Substitutions in a nanobody designed against NPr

The target is the phosphocarrier protein NPr from Brenneria roseae.

Target sequence: MLKEKITVRNKNGLHARPATILAKLSRRYQSKIELVYKDKIIKVKGIVGILSAGISGGSTLEVVCDGDDEQDAMCEIKALFASGFGEE

Starting nanobody, numbered sequentially rather than by an antibody scheme: QVQLVESGGGLVQAGGSLRLSCAASGYTSSIYAMGWFRQAPGKEREGVAAMFRISGLALYADSVKGRFTISRDKGKNTVYLQMDSLKPEDTATYYCAANVFTANNEVIRHWGQGTQVTVSS

The predicted pose of the binder on its target:
Amino acid sequence: MLKEKITVRNKNGLHARPATILAKLSRRYQSKIELVYKDKIIKVKGIVGILSAGISGGSTLEVVCDGDDEQDAMCEIKALFASGFGEE
Amino acid sequence: QVQLVESGGGLVQAGGSLRLSCAASGYTSSIYAMGWFRQAPGKEREGVAAMFRISGLALYADSVKGRFTISRDKGKNTVYLQMDSLKPEDTATYYCAANVFTANNEVIRHWGQGTQVTVSS
């Protein structure tokens, strides 16, 4: 199990476009992938949880990856957040 | 540390095709994504397509979906942009970009010198 703190760089937060991209990336991995935001656990392989959480820009959250491919999953999720989902 | 060499630009009639390539060399092990940006005269540079190194996930600008395809070679240090059904609006300088992930979770982006694509009507 890997846990890492990440800052959401997107000024508009994890709205429909970044939520869709995150879900698509996450579905390529076997690991369980979750976000922890304001003490809520959000499953990211579907977009409904991400959108419902109301994750704002500039927020800090925790990414949790647990499974055989957890290191690859964490690496690409961190890169996706660091790039601002192409919205920089 | 990272060098990007672009090729494949040129002049083509509307409806035609071009294939751009970009080879990365140097300290390539830290590259997590490669892709293409473009800039037309008087406009801001915009993202066109990108591919993530580990998963191969491809992302596209809405204006090019269904017409452009990003791909890579087996070594994952060369990316290609197949551009089909080209329109005069696609006329721009196309830049290869490589995103490097730092130890501090920051993105450093390296740029190629650009290659001109001109689509005549």
């Amino acid at each position: 199990m890997l846990k890492e703190k990440i800052t959401v760089r997107n000024k508009n937060g994890l709205h429909a476009r970044p939520a869709t991209i995150l879900a698509k990336l996450s579905r390529r991995y076997q690991s369980k992938i979750e976000l922890v935001y304001k003490d809520k656990i959000i499953k990211v392989k579907g977009i409904v949880g991400i959108l419902s959480a109301g994750i704002s820009g500039g927020s800090t959250l925790e990414v949790v990856c647990d499974g055989d491919d957890e290191q690859d999953a964490m690496c690409e999720i961190k890169a996706l957040f660091a790039s601002g989902f192409g919205e920089e | 540390q990272v060098q990007l060499v672009e090729s494949g630009g040129g002049l083509v009639q509307a409806g035609g095709s071009l294939r751009l390539s970009c080879a990365a060399s140097g300290y390539t092990s830290s590259i997590y994504a490669m892709g293409w940006f473009r800039q037309a005269p008087g406009k801001e540079r915009e993202g066109v397509a990108a591919m993530f190194r580990i998963s191969g996930l491809a992302l596209y600008a809405d204006s090019v979906k269904g017409r452009f395809t990003i791909s890579r070679d087996k070594g994952k240090n060369t990316v290609y942009l197949q551009m089909d059904s080209l329109k005069p609006e696609d006329t721009a300088t196309y830049y290869c970009a490589a995103n490097v992930f730092t130890a501090n979770n920051e993105v450093i982006r390296h740029w190629g010198q650009g290659t001109q694509v001109t689509v005549s009507s």

Every structure and every effect on binding described here is computed, not measured.

The first design makes the substitution N104S in the binder's CDR3 loop. The starting nanobody has no reliable placement on the target, so no contacts can be assigned to Asn104. The design scores about level with the start, which remains the baseline. Exchanging one small polar side chain for another leaves the placement uncertain.

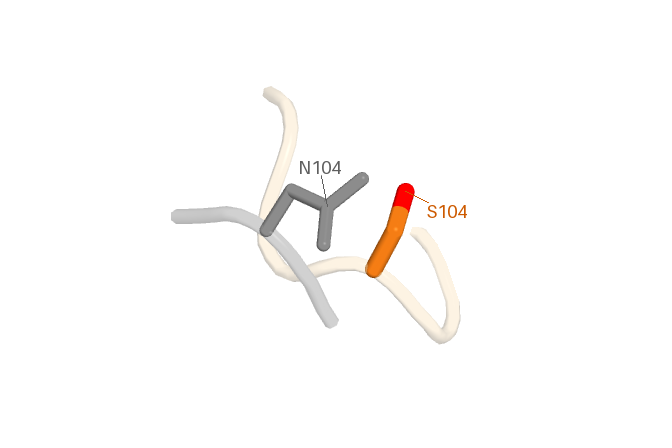
N104S, with the old side chain in gray and the new in orange; target residues, blue in other close-ups, are too distant to be drawn. Each close-up shows one of several predicted models, with close polar atoms joined by dashes; a bond that most other predictions lack is treated as absent in the text.

Y32F+S55N+L57Y removes a hydroxyl in CDR1 and adds an amide and an aromatic ring in CDR2, all at positions with no known partners. It scores below the baseline. The binder is still not placed reliably, so contacts cannot explain why.

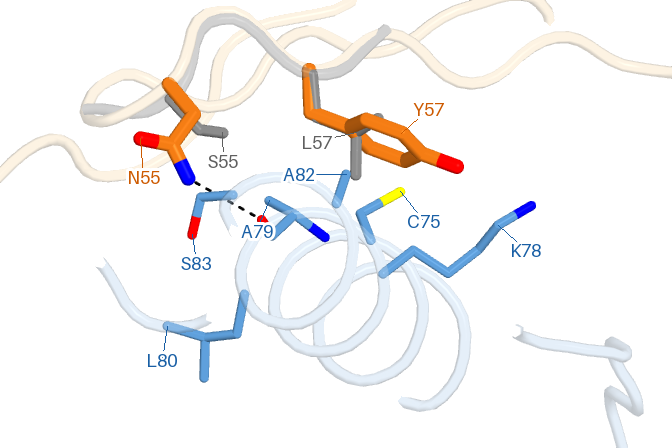
S55N and L57Y, with target Cys75, Lys78, Ala79, Leu80, Ala82 and Ser83.

S55A+G56S+F101W alters two small CDR2 residues and enlarges a CDR3 ring, again with no established contacts to go on. The combination is predicted to diminish binding. No trustworthy arrangement emerges, and the three effects cannot be separated.

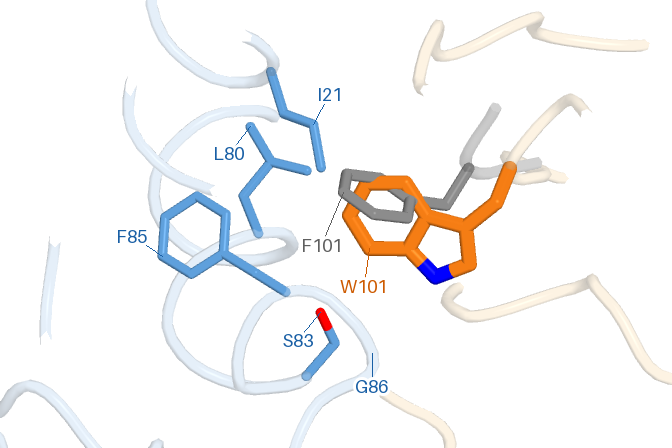
F101W, with target Ile21, Leu80, Ser83, Phe85 and Gly86.

S55L alone replaces the binder's Ser55, whose partners are unknown, with a larger hydrophobic residue. The result is a poorer predicted binder. Here the loss belongs to one substitution, but the model is too uncertain to supply a cause.

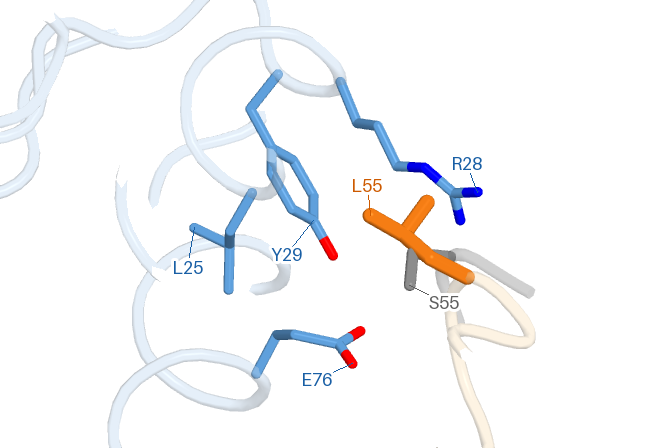
S55L, with target Leu25, Arg28, Tyr29 and Glu76.

Y32F+S55G+F101V trims a side chain in each loop of the unplaced starting binder. This design scores below the baseline, and its position on the target stays unresolved.

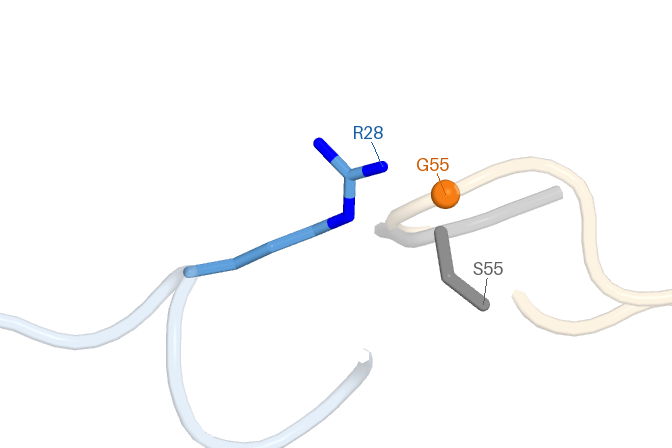
S55G, with target Arg28.

L57F+F101V+V107Y adds a ring in CDR2 and, in CDR3, removes one ring and adds another. None of the old residues has a defined partner. The design is predicted to boost binding and becomes the baseline. Contacts can now be read: the binder's Phe57 lies against target Ile21, Lys24, Leu25 and Arg28, its Tyr107 meets target Ala82, and its Val101 has no consistent partner. A flat ring plausibly suits a helical surface made of aliphatic residues and the hydrocarbon stems of lysine and arginine, though credit belongs to the three substitutions together.

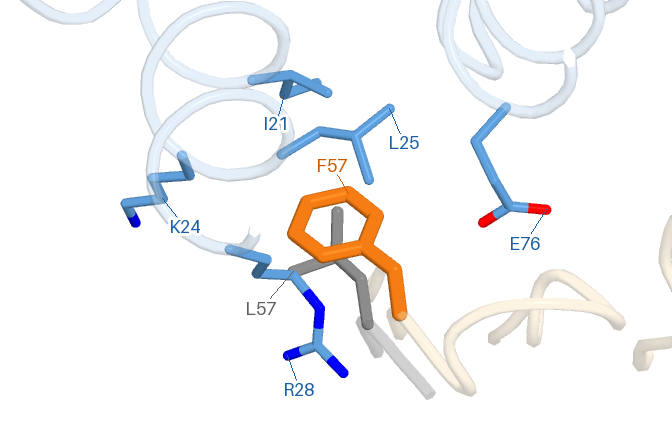
L57F, with target Ile21, Lys24, Leu25, Arg28 and Glu76.

N105F puts a ring in place of the binder's Asn105, which makes no persistent contact in this baseline. The design scores lower, and the binder's placement becomes uncertain again. One possibility is that asparagine supports a CDR3 shape that phenylalanine disturbs.

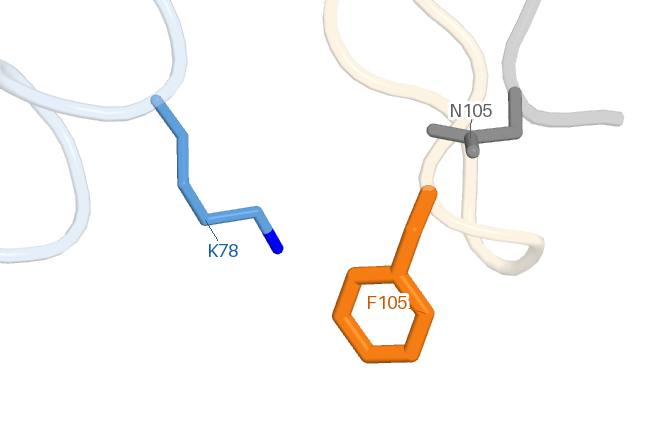
N105F, with target Lys78.

N99I replaces another CDR3 asparagine that lacks a regular partner. This is a far better predicted binder, and the substitution is kept. The new Ile99 rests on target Ala79, Ala82 and Ser83, whose small side chains probably leave room for a branched hydrocarbon to cover the helix without burying a polar amide. Elsewhere, binder Tyr32 shifts from target Ala79 to Cys75, while binder Phe37 and Phe52 reach target Glu88 and Ser83, respectively.

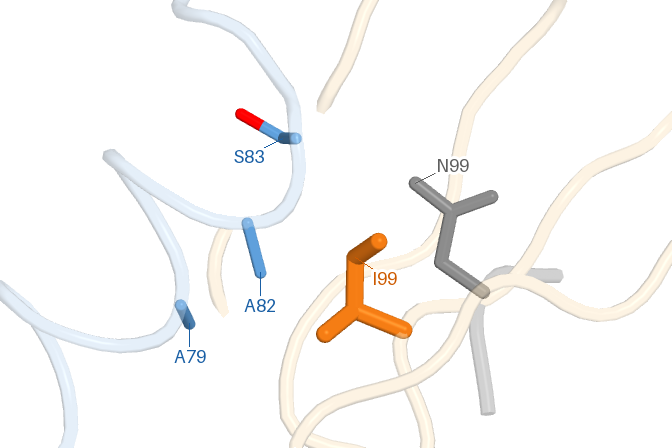
N99I, with target Ala79, Ala82 and Ser83.

I54R brings a positive charge to CDR2, where Ile54 lies against target Asp72 and Glu76 and hydrogen-bonds to Glu76 through its backbone. The design scores below the baseline. Arg54 forms a salt bridge with target Asp72 and keeps the Glu76 contacts, while binder Phe52 leaves target Ser83. The salt bridge may not repay the cost of stripping water from the charges and immobilizing a long side chain.

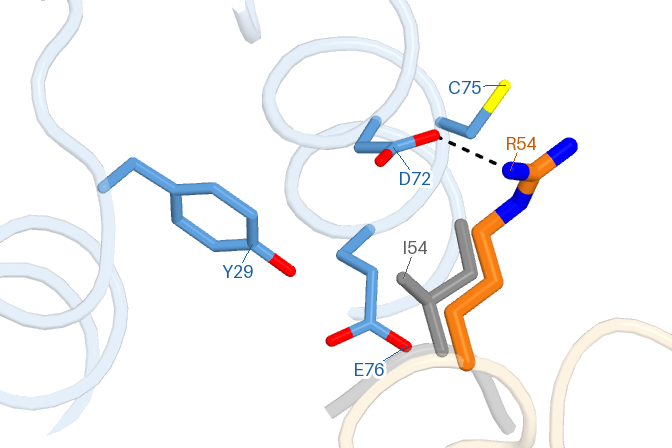
I54R, with target Tyr29, Asp72, Cys75 and Glu76.

Y107G removes the side chain of binder Tyr107, which by now leans on target Lys78 and Ala79. It is predicted to boost binding and is carried forward. Gly107 only grazes target Ala82, but contacts appear elsewhere: binder Glu44 forms a salt bridge with target Lys11, binder Gly47 makes a backbone-to-backbone hydrogen bond with target Glu87, and binder Val101 meets target Cys75. The binder's Phe52 and Ile99 lose target Ser83. Removing the ring, or making the loop more flexible, probably lets the whole nanobody settle more favorably.

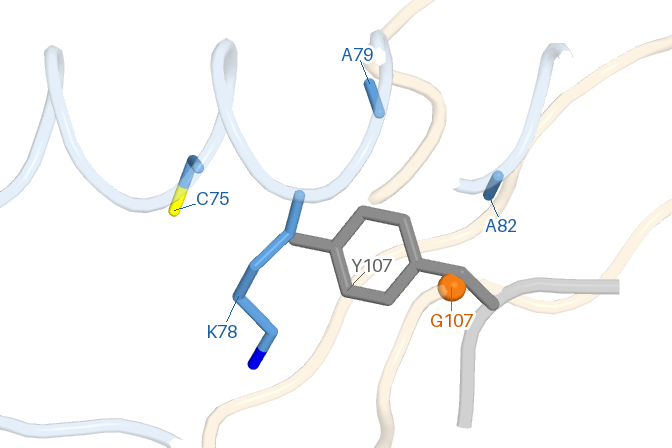
Y107G, with target Cys75, Lys78, Ala79 and Ala82.

S29F+I54R+N105F touches all three binder loops. Ser29 has no lasting contact, Ile54 sits against target Asp72 and Glu76, and the backbone of Asn105 now hydrogen-bonds to target Lys78. The design is a poorer predicted binder. Phe105 keeps that bond and spreads across target Leu2, Glu4, Gln71, Met74, Cys75 and Lys78, Arg54 retains the old partners, and Phe29 finds none. Binder Arg109 gains target Ser83, but the bonds from binder Gly47 to target Glu87 and from binder Thr102 to target Lys78 disappear, as does binder Leu59's contact with target Phe85. A broad new patch may thus come at the expense of the fit elsewhere.

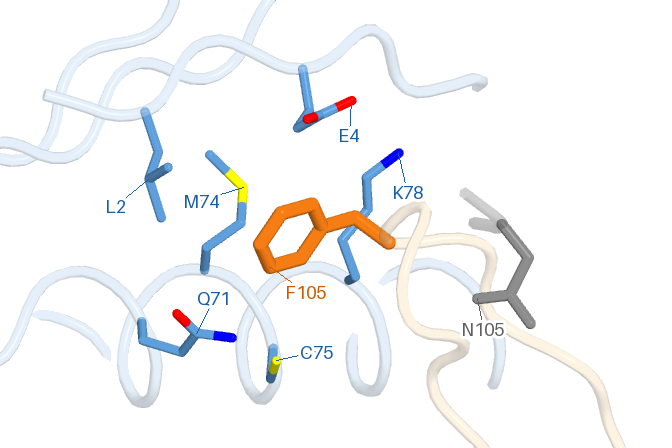
N105F, with target Leu2, Glu4, Gln71, Met74, Cys75 and Lys78.

I54R is next made alone on the Gly107 baseline, again replacing the isoleucine beside target Asp72 and Glu76. It scores far below that baseline. The salt bridge to Asp72 forms and the backbone bond to Glu76 survives, but the close packing at this position goes. The binder also loses the Gly47 bond and the contacts of Phe57 with target Ile21 and Val101 with target Cys75, while gaining others at target Lys78, Ala79 and Ser83. Compact shape appears to matter more at position 54 than complementary charge.

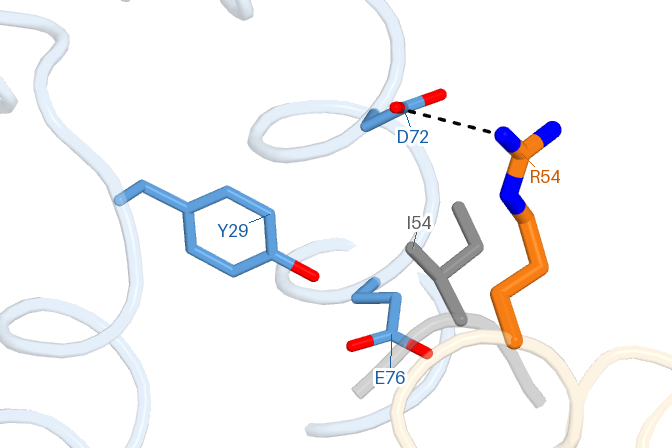
I54R, with target Tyr29, Asp72 and Glu76.

R53W+F57I+I99L changes three contacting binder residues. The backbone of Arg53 bonds to target Glu76, Phe57 covers target Ile21, Lys24, Leu25 and Arg28, and Ile99 covers target Ala79 and Ala82. The combination is predicted to diminish binding sharply. Trp53 merely brushes Glu76, Ile57 reaches only Leu25 and Arg28, and Leu99 sits on Ala79 and Ser83. Despite added contacts at target Lys78 and Ala79, the framework loses its links to target Lys11, Glu87 and Glu88. The binder seems to be seated differently, although no single substitution can be blamed.

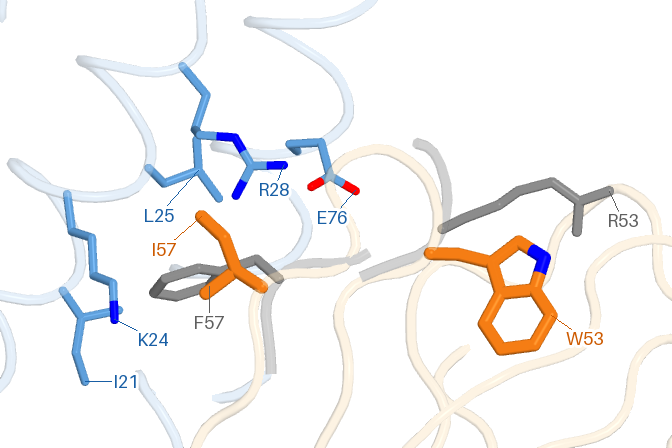
F57I and R53W, with target Ile21, Lys24, Leu25, Arg28 and Glu76.

A103L enlarges binder Ala103, which has only glancing contact with target Glu4 and Lys78. Predicted binding is essentially unchanged, and the baseline stands. Leu103 skims the same residues and target Gln71, and the backbone of binder Asn104 gains a hydrogen bond to target Glu4. The added hydrocarbon probably stays too exposed to contribute much.

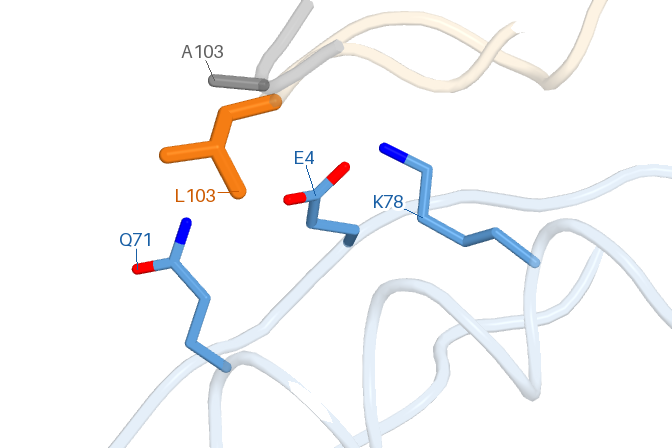
A103L, with target Glu4, Gln71 and Lys78.

A50L+T102Q+A103R replaces binder Ala50, which has no stable partner, Thr102, whose backbone bonds to target Lys78, and the lightly engaged Ala103. The design scores above the baseline and replaces it. Leu50 just reaches target Ser83, Gln102 keeps the backbone bond, and Arg103 only skims target Glu4 and Lys78. Binder Ile99 regains target Ser83, and binder Asn104 bonds to target Glu4. Meanwhile the binder's Glu44, Phe57 and Leu59 lose target Lys11, Ile21 and Phe85, respectively. These mixed changes do not clearly explain the gain or assign it to one substitution.

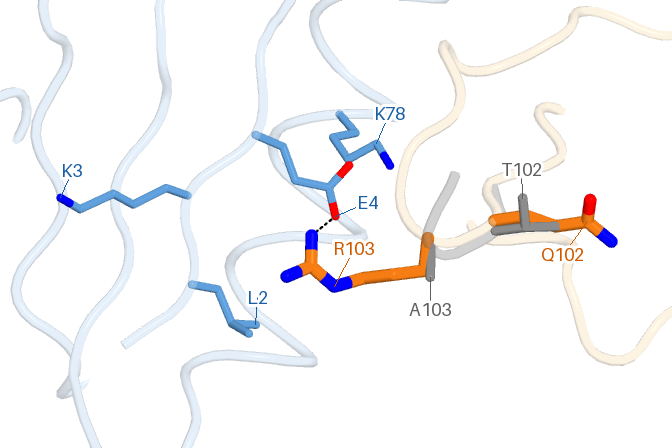
A103R and T102Q, with target Leu2, Lys3, Glu4 and Lys78.

I54V shortens the binder side chain lying against target Asp72 and Glu76 by one carbon. The design scores on a par with the baseline and is not adopted. Val54 preserves both contacts and the backbone bond, consistent with a site that needs only a compact, branched residue.

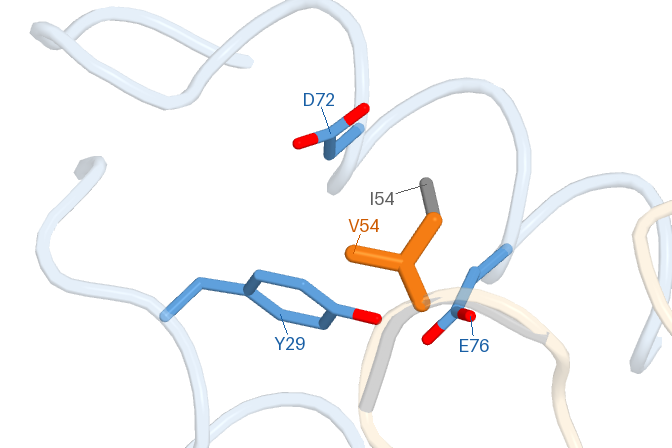
I54V, with target Tyr29, Asp72 and Glu76.

S55E puts an acid in place of binder Ser55, which hydrogen-bonds to target Arg28 and Glu76 through its backbone and to Glu76 through its side chain. Predicted binding holds about steady, and serine stays. Glu55 keeps only the backbone bond to Arg28. Binder Ile54 moves from target Asp72 and Glu76 to Arg28 and Tyr29, binder Phe57 leaves Arg28, and binder Tyr32 picks up Glu76. This rearrangement may compensate for the lost bonds.

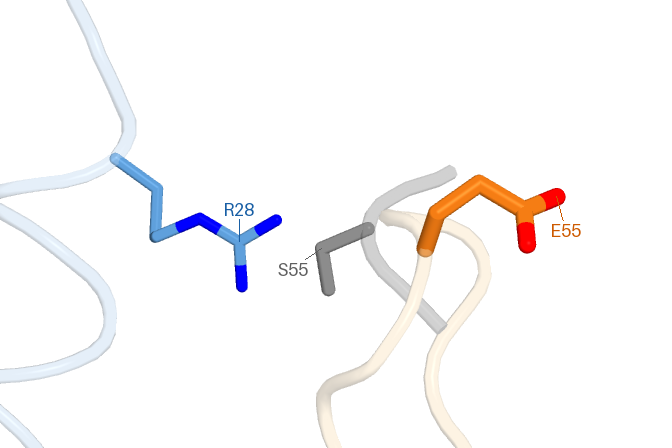
S55E, with target Arg28.

I99V trims binder Ile99 where it rests on target Ala79 and Ser83. The result is a comparable predicted binder, so isoleucine is retained. Val99 touches the same residues, and the salt bridge from binder Glu44 to target Lys11 returns. The smaller branched side chain apparently covers this patch well enough.

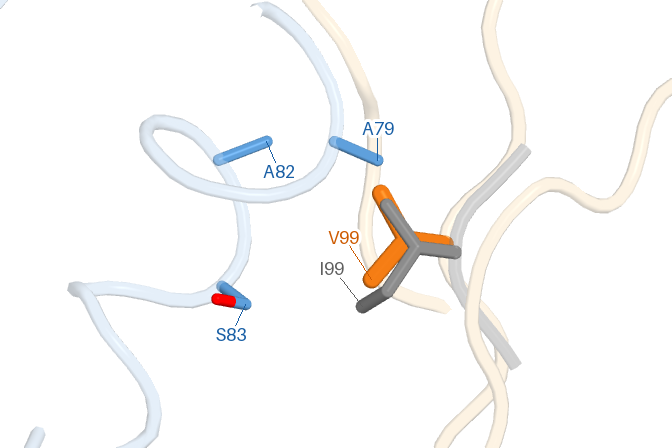
I99V, with target Ala79, Ala82 and Ser83.

The best design overall carries A50L+L57F+N99I+F101V+T102Q+A103R+V107G relative to the start. It scores far above the starting nanobody, and its interface is predicted with confidence.

Final sequence: QVQLVESGGGLVQAGGSLRLSCAASGYTSSIYAMGWFRQAPGKEREGVALMFRISGFALYADSVKGRFTISRDKGKNTVYLQMDSLKPEDTATYYCAAIVVQRNNEGIRHWGQGTQVTVSS

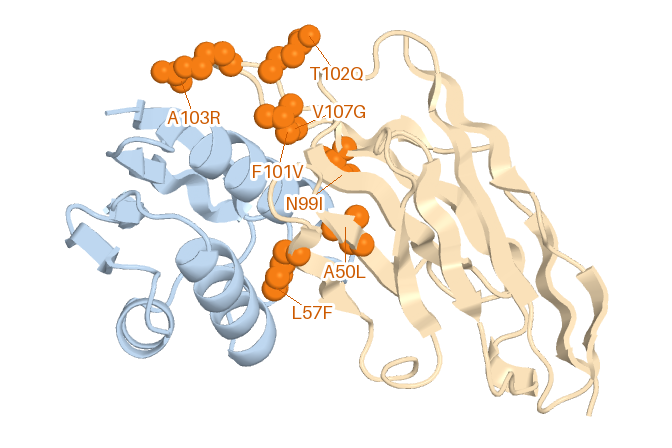
The final complex, with the target in pale blue, the binder in pale orange and the side chains that differ from the start as orange spheres.

The predictions favor a binder that covers the target's helices with well-fitted hydrophobic side chains. The clearest case is binder position 99, where isoleucine far outscores asparagine and valine does about as well over target Ala79 and Ser83. In CDR2, Phe52 lies on target Leu25, Glu76, Ala79 and Leu80, and Phe57 on target Lys24, Leu25 and Arg28. Aromatic rings appear to suit both sites, though neither is tested in isolation. Binder position 54 favors isoleucine or valine despite its acidic neighbors, and binder Tyr32 and Val101 cover target Cys75.

Around this packing, the modelled interface relies largely on the binder's backbone. Its residues 53 to 55 hydrogen-bond to target Glu76, Gln102 and Asn105 to target Lys78, Asn104 to target Glu4, and framework Gly47 and Tyr60 to target Glu87 and Arg17. The polar side chains of binder Glu106 and Arg109 add bonds to target Thr7 and the backbone of target Glu88.

The predictions also favor glycine over tyrosine at binder position 107, and Leu50, Gln102 and Arg103 as a set. They argue against arginine at 54, phenylalanine at 105 and the combination R53W+F57I+I99L. On this target, a new salt bridge or a larger contact patch is not enough to improve predicted binding, so each should be weighed against what it displaces across the rest of the interface.